Improving a nanobody against a Zunongwangia membrane or secreted protein

The nanobody covers a surface of this Zunongwangia protein built mostly from strands, where aromatic side chains lie among arginines and lysines, with loops and a short helical stretch alongside. Every structure and binding effect here is computed, and none is measured.

Target: MKILFSFIAFSIFQLVNAQSLAGLEGSWELISENETPVSLTTVRIYQDGFFAEGTKEGDYDFKNAKGGFYKQGESIYTEKFEFNSDDSLKVGTTVNYDFGVKGDTLKIWNDEISQIWLKIGDFQDDLSGVWIITGRERNGEMQRREIGDRKTIKILSGTRFQWIAYNSATGQFFATGGGSYLAKYGRYIENIEFFSKDDFRVGASLTFDYQIMNKEWNHRGKSSAGEPINEIWSPYKPEETITD

Starting nanobody: QVQLQESGGGLVQAGGSLRLSCAASGRPPRFLFMGWYRQAPGKEREFVATIFGSGDADYADSVKGRFTISRDNAKNTVYLQMNSLKPEDTAVYYCAASADYYYFDEEELEEYVSYWGQGTQVTVSS

In silico complex, binder last:
């Protein structure tokens, strides 16, 4: 039994290393930290080398969010924060962990922390990805903007979404929201489960039309005031934004 | 149809206080944020303060510690308590509100403003 467990763990590490990032993409819920079951709800999304998580208490009380880049090596799992609502001094720091994936369970640990995560979804759809807003219609005209330090990122994977507004150079966190989504037949529906700036929005279901054109997400709908929404979201990739 | 109406402006001596109010009428939506901007003669309109439905507030550096923004979400009303007023605070103060809310970019909040008030004059004499 111990030999079979060790063999499975070894095979998982080799497959993950050979497939780069394979096995993590999707949505995960934290179930244990430092060998203690968690009492808050924390959902983390991994996709395309980026991760984001949001933590809430009960149904409405947003607590914190953090995320950034991740890299899965042979024996080391590495995180580099782009935002951290509780501690902006962590932004830009790199942390290494040991890790193991067994079925739907992810364990990550080092000398300071040990976490167990349970996979809650890994479904990939048309909108699965990491996106940054690069265009918005104003006064009937599409206005494009270049990617800068102030970012609004949206990560979608495993039927869950999270958007994050932050400044990657200063480490300032502004806001986040997230929940579940469905993207099918040109319809994008998101159900808000947390919203750092307005808990009144929790429980809302928003419907939009989407189209992928030239690898960009064209996002259309109406605001609550009835004004048209027309936006372009572009793929956000770690290599394209790292400028050391 | 939706209208924002400011009140509470006036003339005050330096070091004094004023409280601005802004109420929405005309069946307004629940605003994601409400806020205040100001414009002095010959100057561009500038950000003063904003408050979200959560109660989170942000302030321009020039007013931090002197101004306090608050809101009553049920009444769609925003207030600005202005203490330790300076001649440099002299401006027309505009109420602003937005219902757009599925995400935001804080440094571009003015672009999300859907409704503007008519403005109220604040004059701080030296």
């Amino acid at each position: 039994m111990k030999i079979l467990f060790s063999f499975i763990a070894f095979s998982i590490f080799q497959l993950v290393n050979a497939q780069s990032l394979a096995g993590l993409e999707g949505s995960w819920e934290l179930i244990s930290e430092n060998e203690t079951p968690v009492s808050l709800t924390t959902v983390r999304i991994y996709q395309d080398g980026f991760f984001a998580e949001g933590t809430k208490e009960g149904d409405y009380d947003f607590k914190n969010a953090k995320g950034g880049f991740y890299k899965q090596g042979e024996s080391i799992y590495t995180e580099k924060f782009e935002f951290n609502s509780d501690d902006s001094l962590k932004v830009g720091t790199t942390v290494n962990y040991d890790f193991g994936v067994k079925g739907d369970t992810l364990k990550i640990w080092n000398d300071e922390i040990s976490q167990i995560w349970l996979k809650i979804g890994d479904f990939q759809d048309d909108l699965s990805g990491v996106w940054i807003i690069t265009g918005r219609e104003r006064n009937g005209e599409m206005q494009r903007r270049e990617i800068g330090d102030r970012k609004t990122i949206k990560i979608l994977s495993g039927t869950r979404f999270q958007w994050i507004a932050y400044n990657s150079a200063t480490g300032q966190f502004f806001a986040t929201g997230g929940g579940s989504y469905l993207a099918k037949y040109g319809r994008y529906i998101e159900n808000i489960e947390f919203f750092s700036k307005d808990d009144f929005r929790v429980g809302a279901s928003l419907t939009f039309d989407y189209q992928i054109m030239n690898k960009e997400w064209n996002h259309r709908g109406k605001s609550s005031a009835g004004e048209p929404i027309n936006e372009i979201w572009s793929p956000y990739k770690p290599e394209e934004t790292i400028t050391d | 149809q939706v209208q924002l109406q400011e009140s509470g402006g006036g003339l005050v001596q330096a070091g004094g206080s004023l409280r601005l109010s802004c109420a929405a009428s005309g069946r307004p939506p629940r605003f994601l944020f409400m806020g205040w901007y100001r414009q002095a003669p010959g100057k561009e309109r500038e950000f003063v303060a904003t408050i979200f439905g959560s109660g989170d507030a942000d302030y321009a550096d020039s007013v931090k510690g002197r101004f306090t923004i608050s809101r009553d979400n049920a009444k769609n009303t925003v207030y600005l308590q202005m203490n330790s007023l300076k001649p440099e605070d002299t401006a027309v103060y505009y109420c602003a509100a937005s219902a757009d809310y599925y995400y935001f970019d804080e440094e571009e909040l003015e672009e999300y403003v859907s409704y503007w008030g008519q403005g109220t004059q604040v004059t701080v004499s030296s």

Numbering is sequential along each chain, not an antibody scheme. Each mutant is made from, and compared with, the incumbent, the best design so far.

1. What Y103V and F104I produce in CDR3 is tighter predicted binding. Y103 originally lies against target T152, W163 and W233, and F104 against target F174 and A175. The positions roughly trade partners: V103 takes F174, while I104 takes the first three and adds a backbone hydrogen bond to T152. Smaller, branched side chains may fit these aromatics better, though neither replacement is tested alone. Both are carried forward.

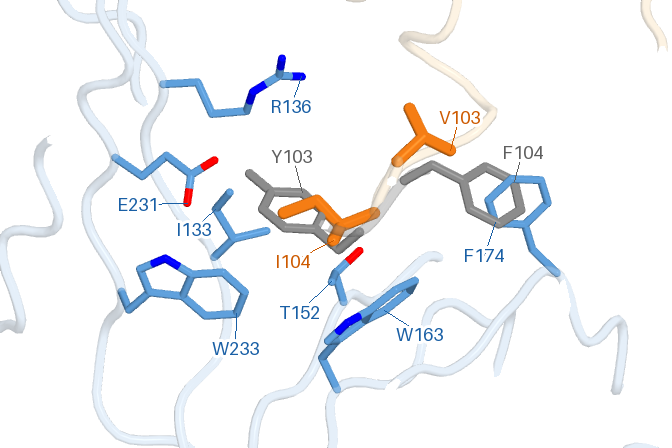
Y103V and F104I near target T152, W163, F174 and W233, with old side chains gray, new ones orange and target residues blue. These views use one predicted model apiece and draw its polar contacts as dashes; the text follows the consensus of the predictions, so the two can differ.

2. The I104Q mutant probably binds the target worse, according to the model. Glutamine gives up target T152, W163 and W233 for a backbone hydrogen bond to target R150. A polar amide seems a poor substitute for hydrocarbon beside two tryptophans, and I104 stays.

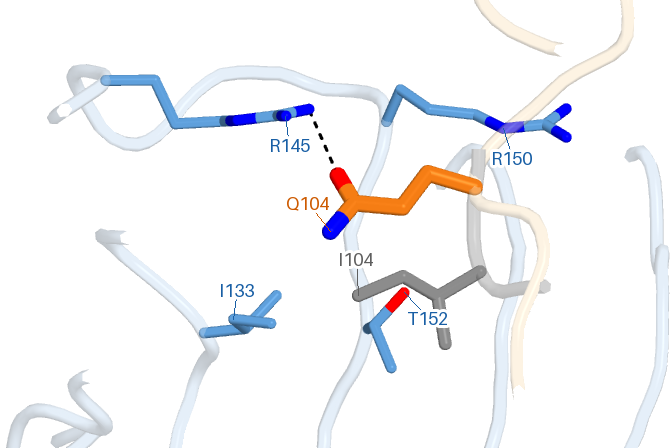
I104Q near target R145, R150 and T152, with the old binder laid onto the new pose.

3. Together, F52Y, Y102H and S114N probably make no difference to modelled binding. In CDR2, Y52 still touches target F174 and K197. In CDR3, position 102 leaves target W163, I192, F195 and L206 for F208 and I229, and its hydrogen bond moves from target E190 to E231. N114 sits more firmly against target A225. Gains and losses may cancel, and the incumbent stands.

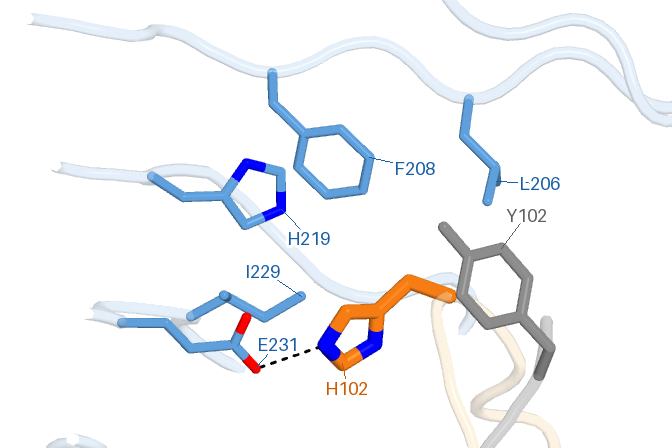
Y102H near target F208, I229 and E231, with the old binder superimposed on the new pose.

4. After Y101I, the binder is predicted to hold the target more loosely than the incumbent does. This CDR3 position keeps its backbone hydrogen bond to target R201 and its contact with L206, but exchanges target A204 and S224 for S223. A broad ring may cover this patch better than isoleucine, so Y101 is retained.

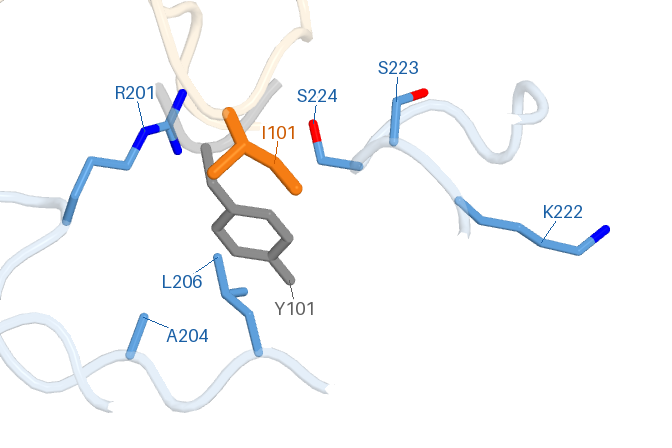
Y101I beside target R201, A204, L206 and S223.

5. From what the model says, Y101W likely has no effect on binding. Tryptophan spreads over target R201, L206, F208, S223 and S224, and hydrogen-bonds to the backbone of target K222 in place of the bond to R201. However, binder I104 loses target W163 and W233, which may offset the wider coverage. The replacement is not kept.

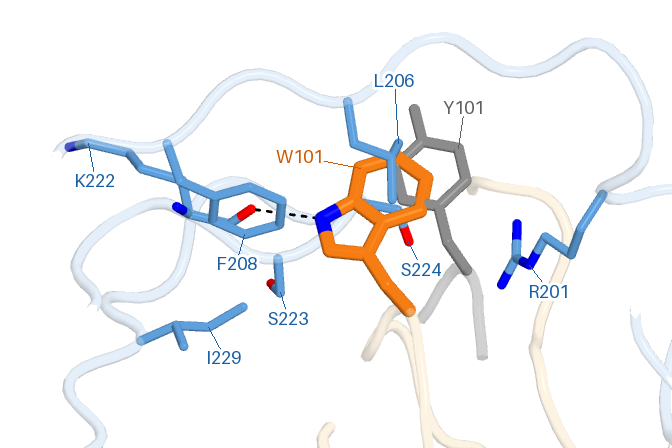
Y101W among target R201, L206, F208 and K222.

6. What F52Y, S54N and Y102H produce is stronger computed binding. Y52 keeps its partners, while N54 holds target K197 and adds a hydrogen bond to the backbone of target S196. H102 leaves tyrosine's largely hydrophobic site to hydrogen-bond with target K154, H219 and E231, resting against F208 and making a backbone bond to W163. Binder D100 also gains a salt bridge to target R201. Comparison with mutant 3 suggests that N54 matters, but that mutant also carried S114N. All three replacements enter the incumbent.

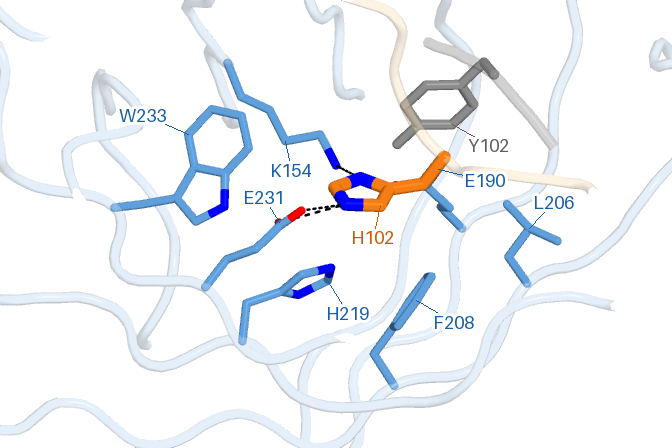
Y102H near target K154, F208, H219 and E231, with the old binder laid onto the new pose.

7. The G53E mutant is expected to bind worse. In CDR2, glycine's backbone bond to target K197 gives way to a glutamate pressed against target D198. The two negative charges plausibly repel, and binder R30 and D100 lose their salt bridges as well. G53 stays.

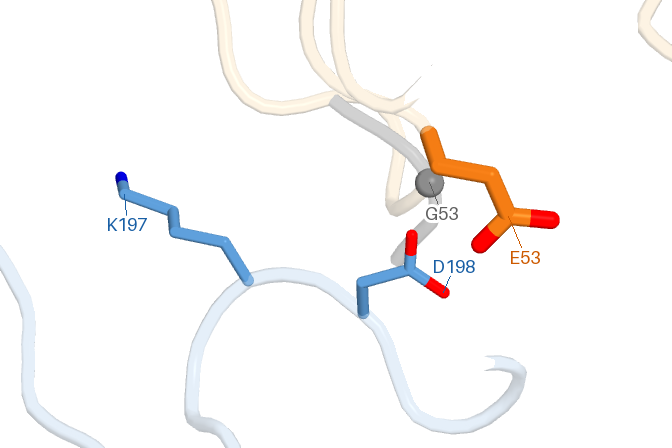
G53E beside target K197 and D198.

8. V103P with E106L probably impairs binding in the model. Proline keeps valine's contacts with target T152 and W163 and adds W233. Leucine, further along CDR3, finds no stable partner, whereas E106 has a salt bridge to target R150, a hydrogen bond to Q172 and contact with F174. That loss is a plausible cause, although proline could also strain the loop. Neither is kept.

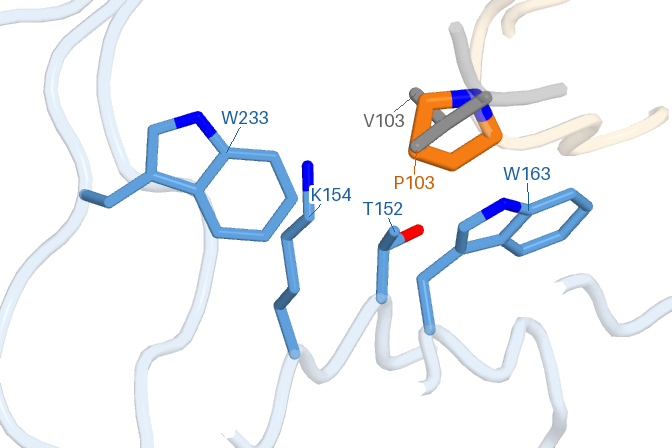
V103P near target T152, W163 and W233.

9. After Y115T, the binder's predicted grip is looser than the incumbent's. Tyrosine at the end of CDR3 rests on target A225, which the shorter threonine apparently cannot reach. Binder D100 and Y101 also lose backbone hydrogen bonds, so the ring may help position the loop. Y115 stays.

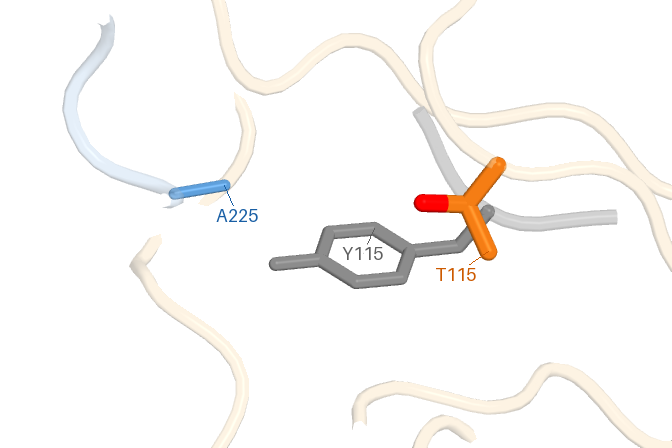
Y115T beside target A225.

10. From what the model says, A99G, Y101Q and V103I together likely diminish binding. A99 touches target A225, but glycine only grazes target S224. Q101 merely brushes target F195 and R201, losing tyrosine's packing against S223 and I229 and its bonds to R201 and E227. I103 keeps target W163 and swaps T152 for W233. Losing the ring at 101 would fit mutant 4, but its share cannot be separated here. All three are dropped.

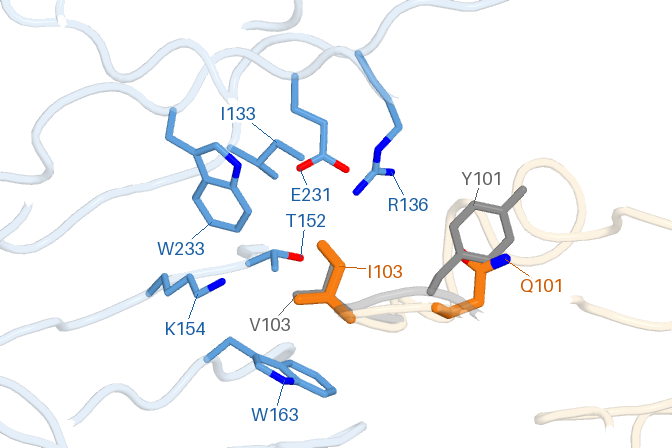
V103I and Y101Q, with target T152, W163, E231 and W233.

11. What D100G produces is far weaker predicted binding. The CDR3 aspartate forms a salt bridge with target R201 and a backbone hydrogen bond to target S224. With glycine, the model cannot place the binder reliably, so there are no new contacts to interpret. Lost charge pairing and a floppier loop are both possible reasons. D100 stays.

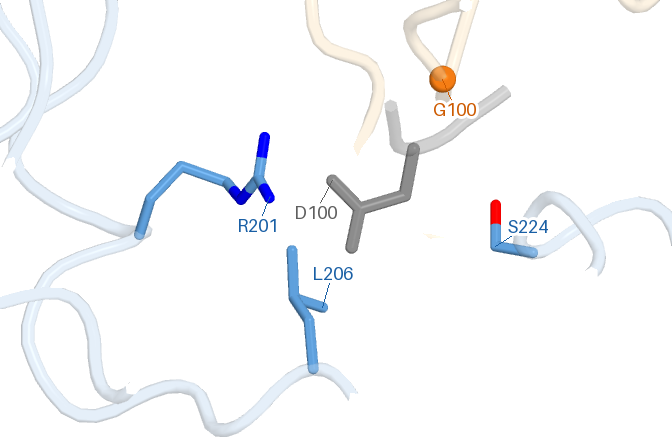
D100G near target R201, L206 and S224, with the mutant laid onto the earlier design's pose.

12. The I104F mutant probably binds far worse, going by the model. Position 104 keeps target W163 and exchanges F174 for A175, a small change that hardly explains so large a drop. The bulkier ring may displace the loop, since binder D100 and Y101 both lose bonds to target R201. Isoleucine is retained.

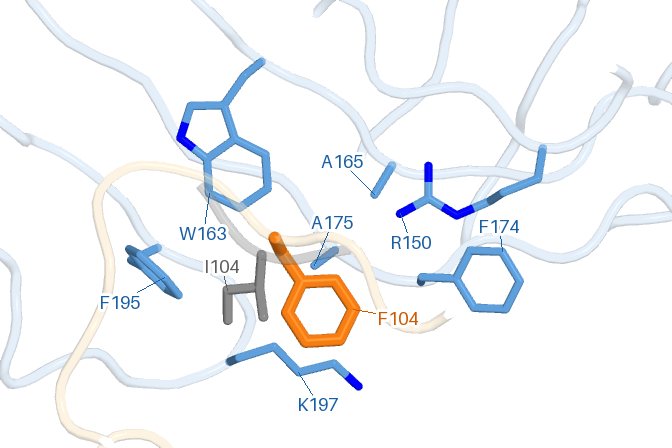
I104F among target W163, F174, A175 and F195.

13. N54S with E106R probably weakens modelled binding. Serine still holds target K197 but loses the bond to S196. Arginine stays against target F174 while giving up R150 and Q172, and binder D105 picks up a salt bridge to R150. A positive charge seems ill suited to this basic area, though either replacement could be responsible. Neither is carried forward.

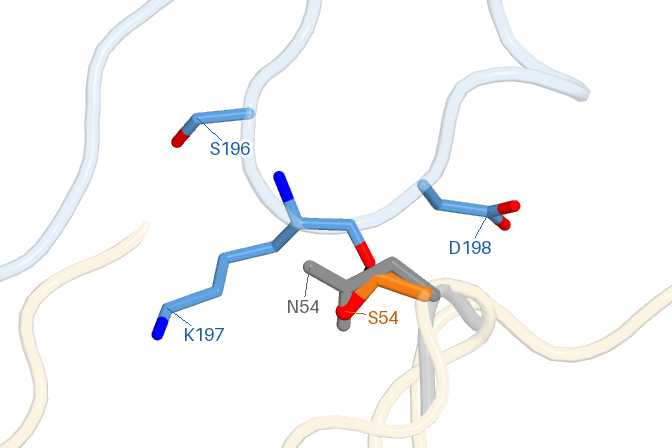
N54S beside target S196, K197 and D198.

14. After G53Y, D105Y and E106W, the binder is expected to hold on more loosely than the incumbent does. Y53 trades the backbone bond to target K197 for contact with D198 and F200. Y105 settles against target I133, T152, W163 and W233, and W106 against target I133, G135, R136 and R145. The binder shifts, and the salt bridges to target R145, R150 and R201 disappear. Added aromatic packing apparently fails to repay those losses, and the incumbent stands.

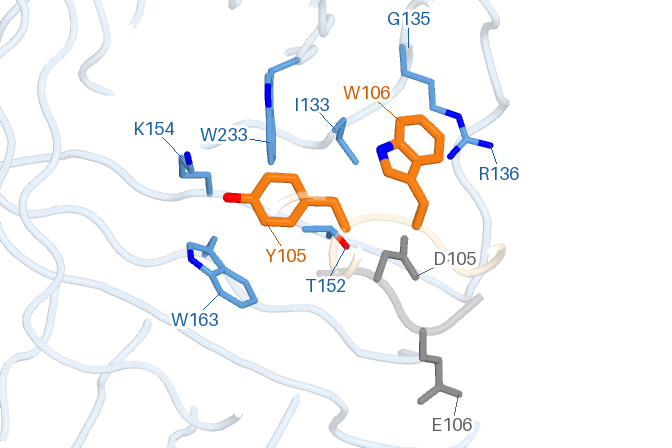
D105Y and E106W near target I133, R136, W163 and W233.

15. From what the model says, H102W likely enhances binding. Tryptophan loses histidine's hydrogen bonds to target K154 and H219 but keeps those to W163 and E231. Its packing extends beyond target F208 and H219 to I229 and E231. The larger ring probably fills this site better while still offering a hydrogen-bond donor. Binder D100 and Y101 lose bonds to target R201, while R30 and F31 in CDR1 gain backbone bonds to it. The replacement is kept.

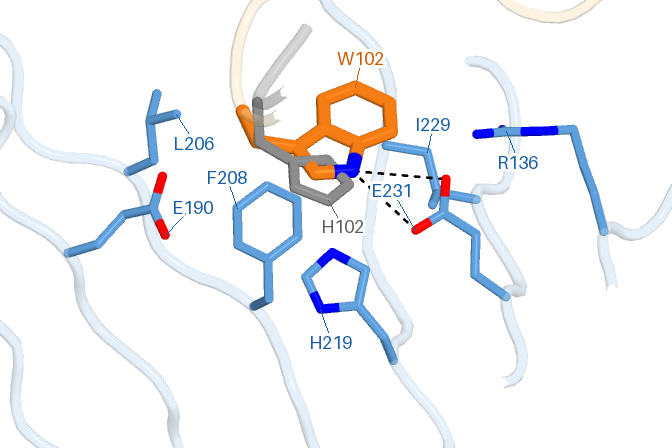
H102W among target F208, H219, I229 and E231.

The best design overall is mutant 15, carrying F52Y, S54N, Y102W, Y103V and F104I relative to the start. It is predicted to bind far better than the starting nanobody, and its interface is modelled with confidence.

Final nanobody: QVQLQESGGGLVQAGGSLRLSCAASGRPPRFLFMGWYRQAPGKEREFVATIYGNGDADYADSVKGRFTISRDNAKNTVYLQMNSLKPEDTAVYYCAASADYWVIDEEELEEYVSYWGQGTQVTVSS

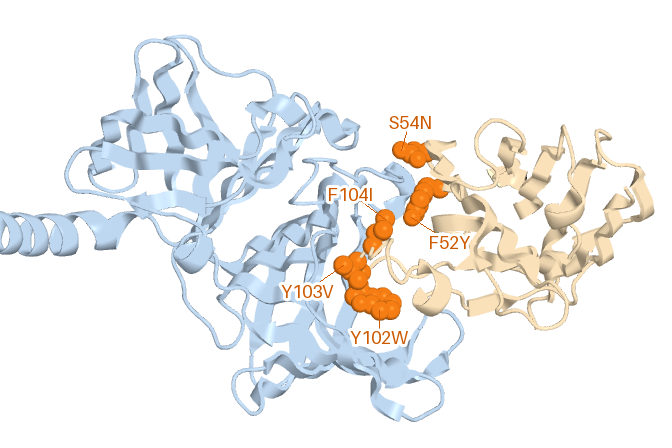
The whole final complex, with the target pale blue, the binder pale orange and side chains that differ from the start as orange spheres.

The predictions favor a binder whose CDR3 carries most of the interface. They prefer an aromatic ring at 101, tryptophan at 102 against target F208, H219 and I229, and branched hydrocarbons at 103 and 104 around target W163. Aspartate at 100 and tyrosine at 115 are worth keeping, and acidic residues at 105 to 108 and 111 complement target R138, R145 and R150. In CDR2, the favored set is Y52, G53 and N54 along the target's K197 loop, while R30 in CDR1 pairs with target D198.

The predictions argue most strongly against glycine at 100 and phenylalanine at 104. They also disfavor glutamine at 104, an acid at 53, and losing the ring at 101 or 115. Giving up the acid at 106 looks unfavorable too, although that evidence comes only from combined replacements.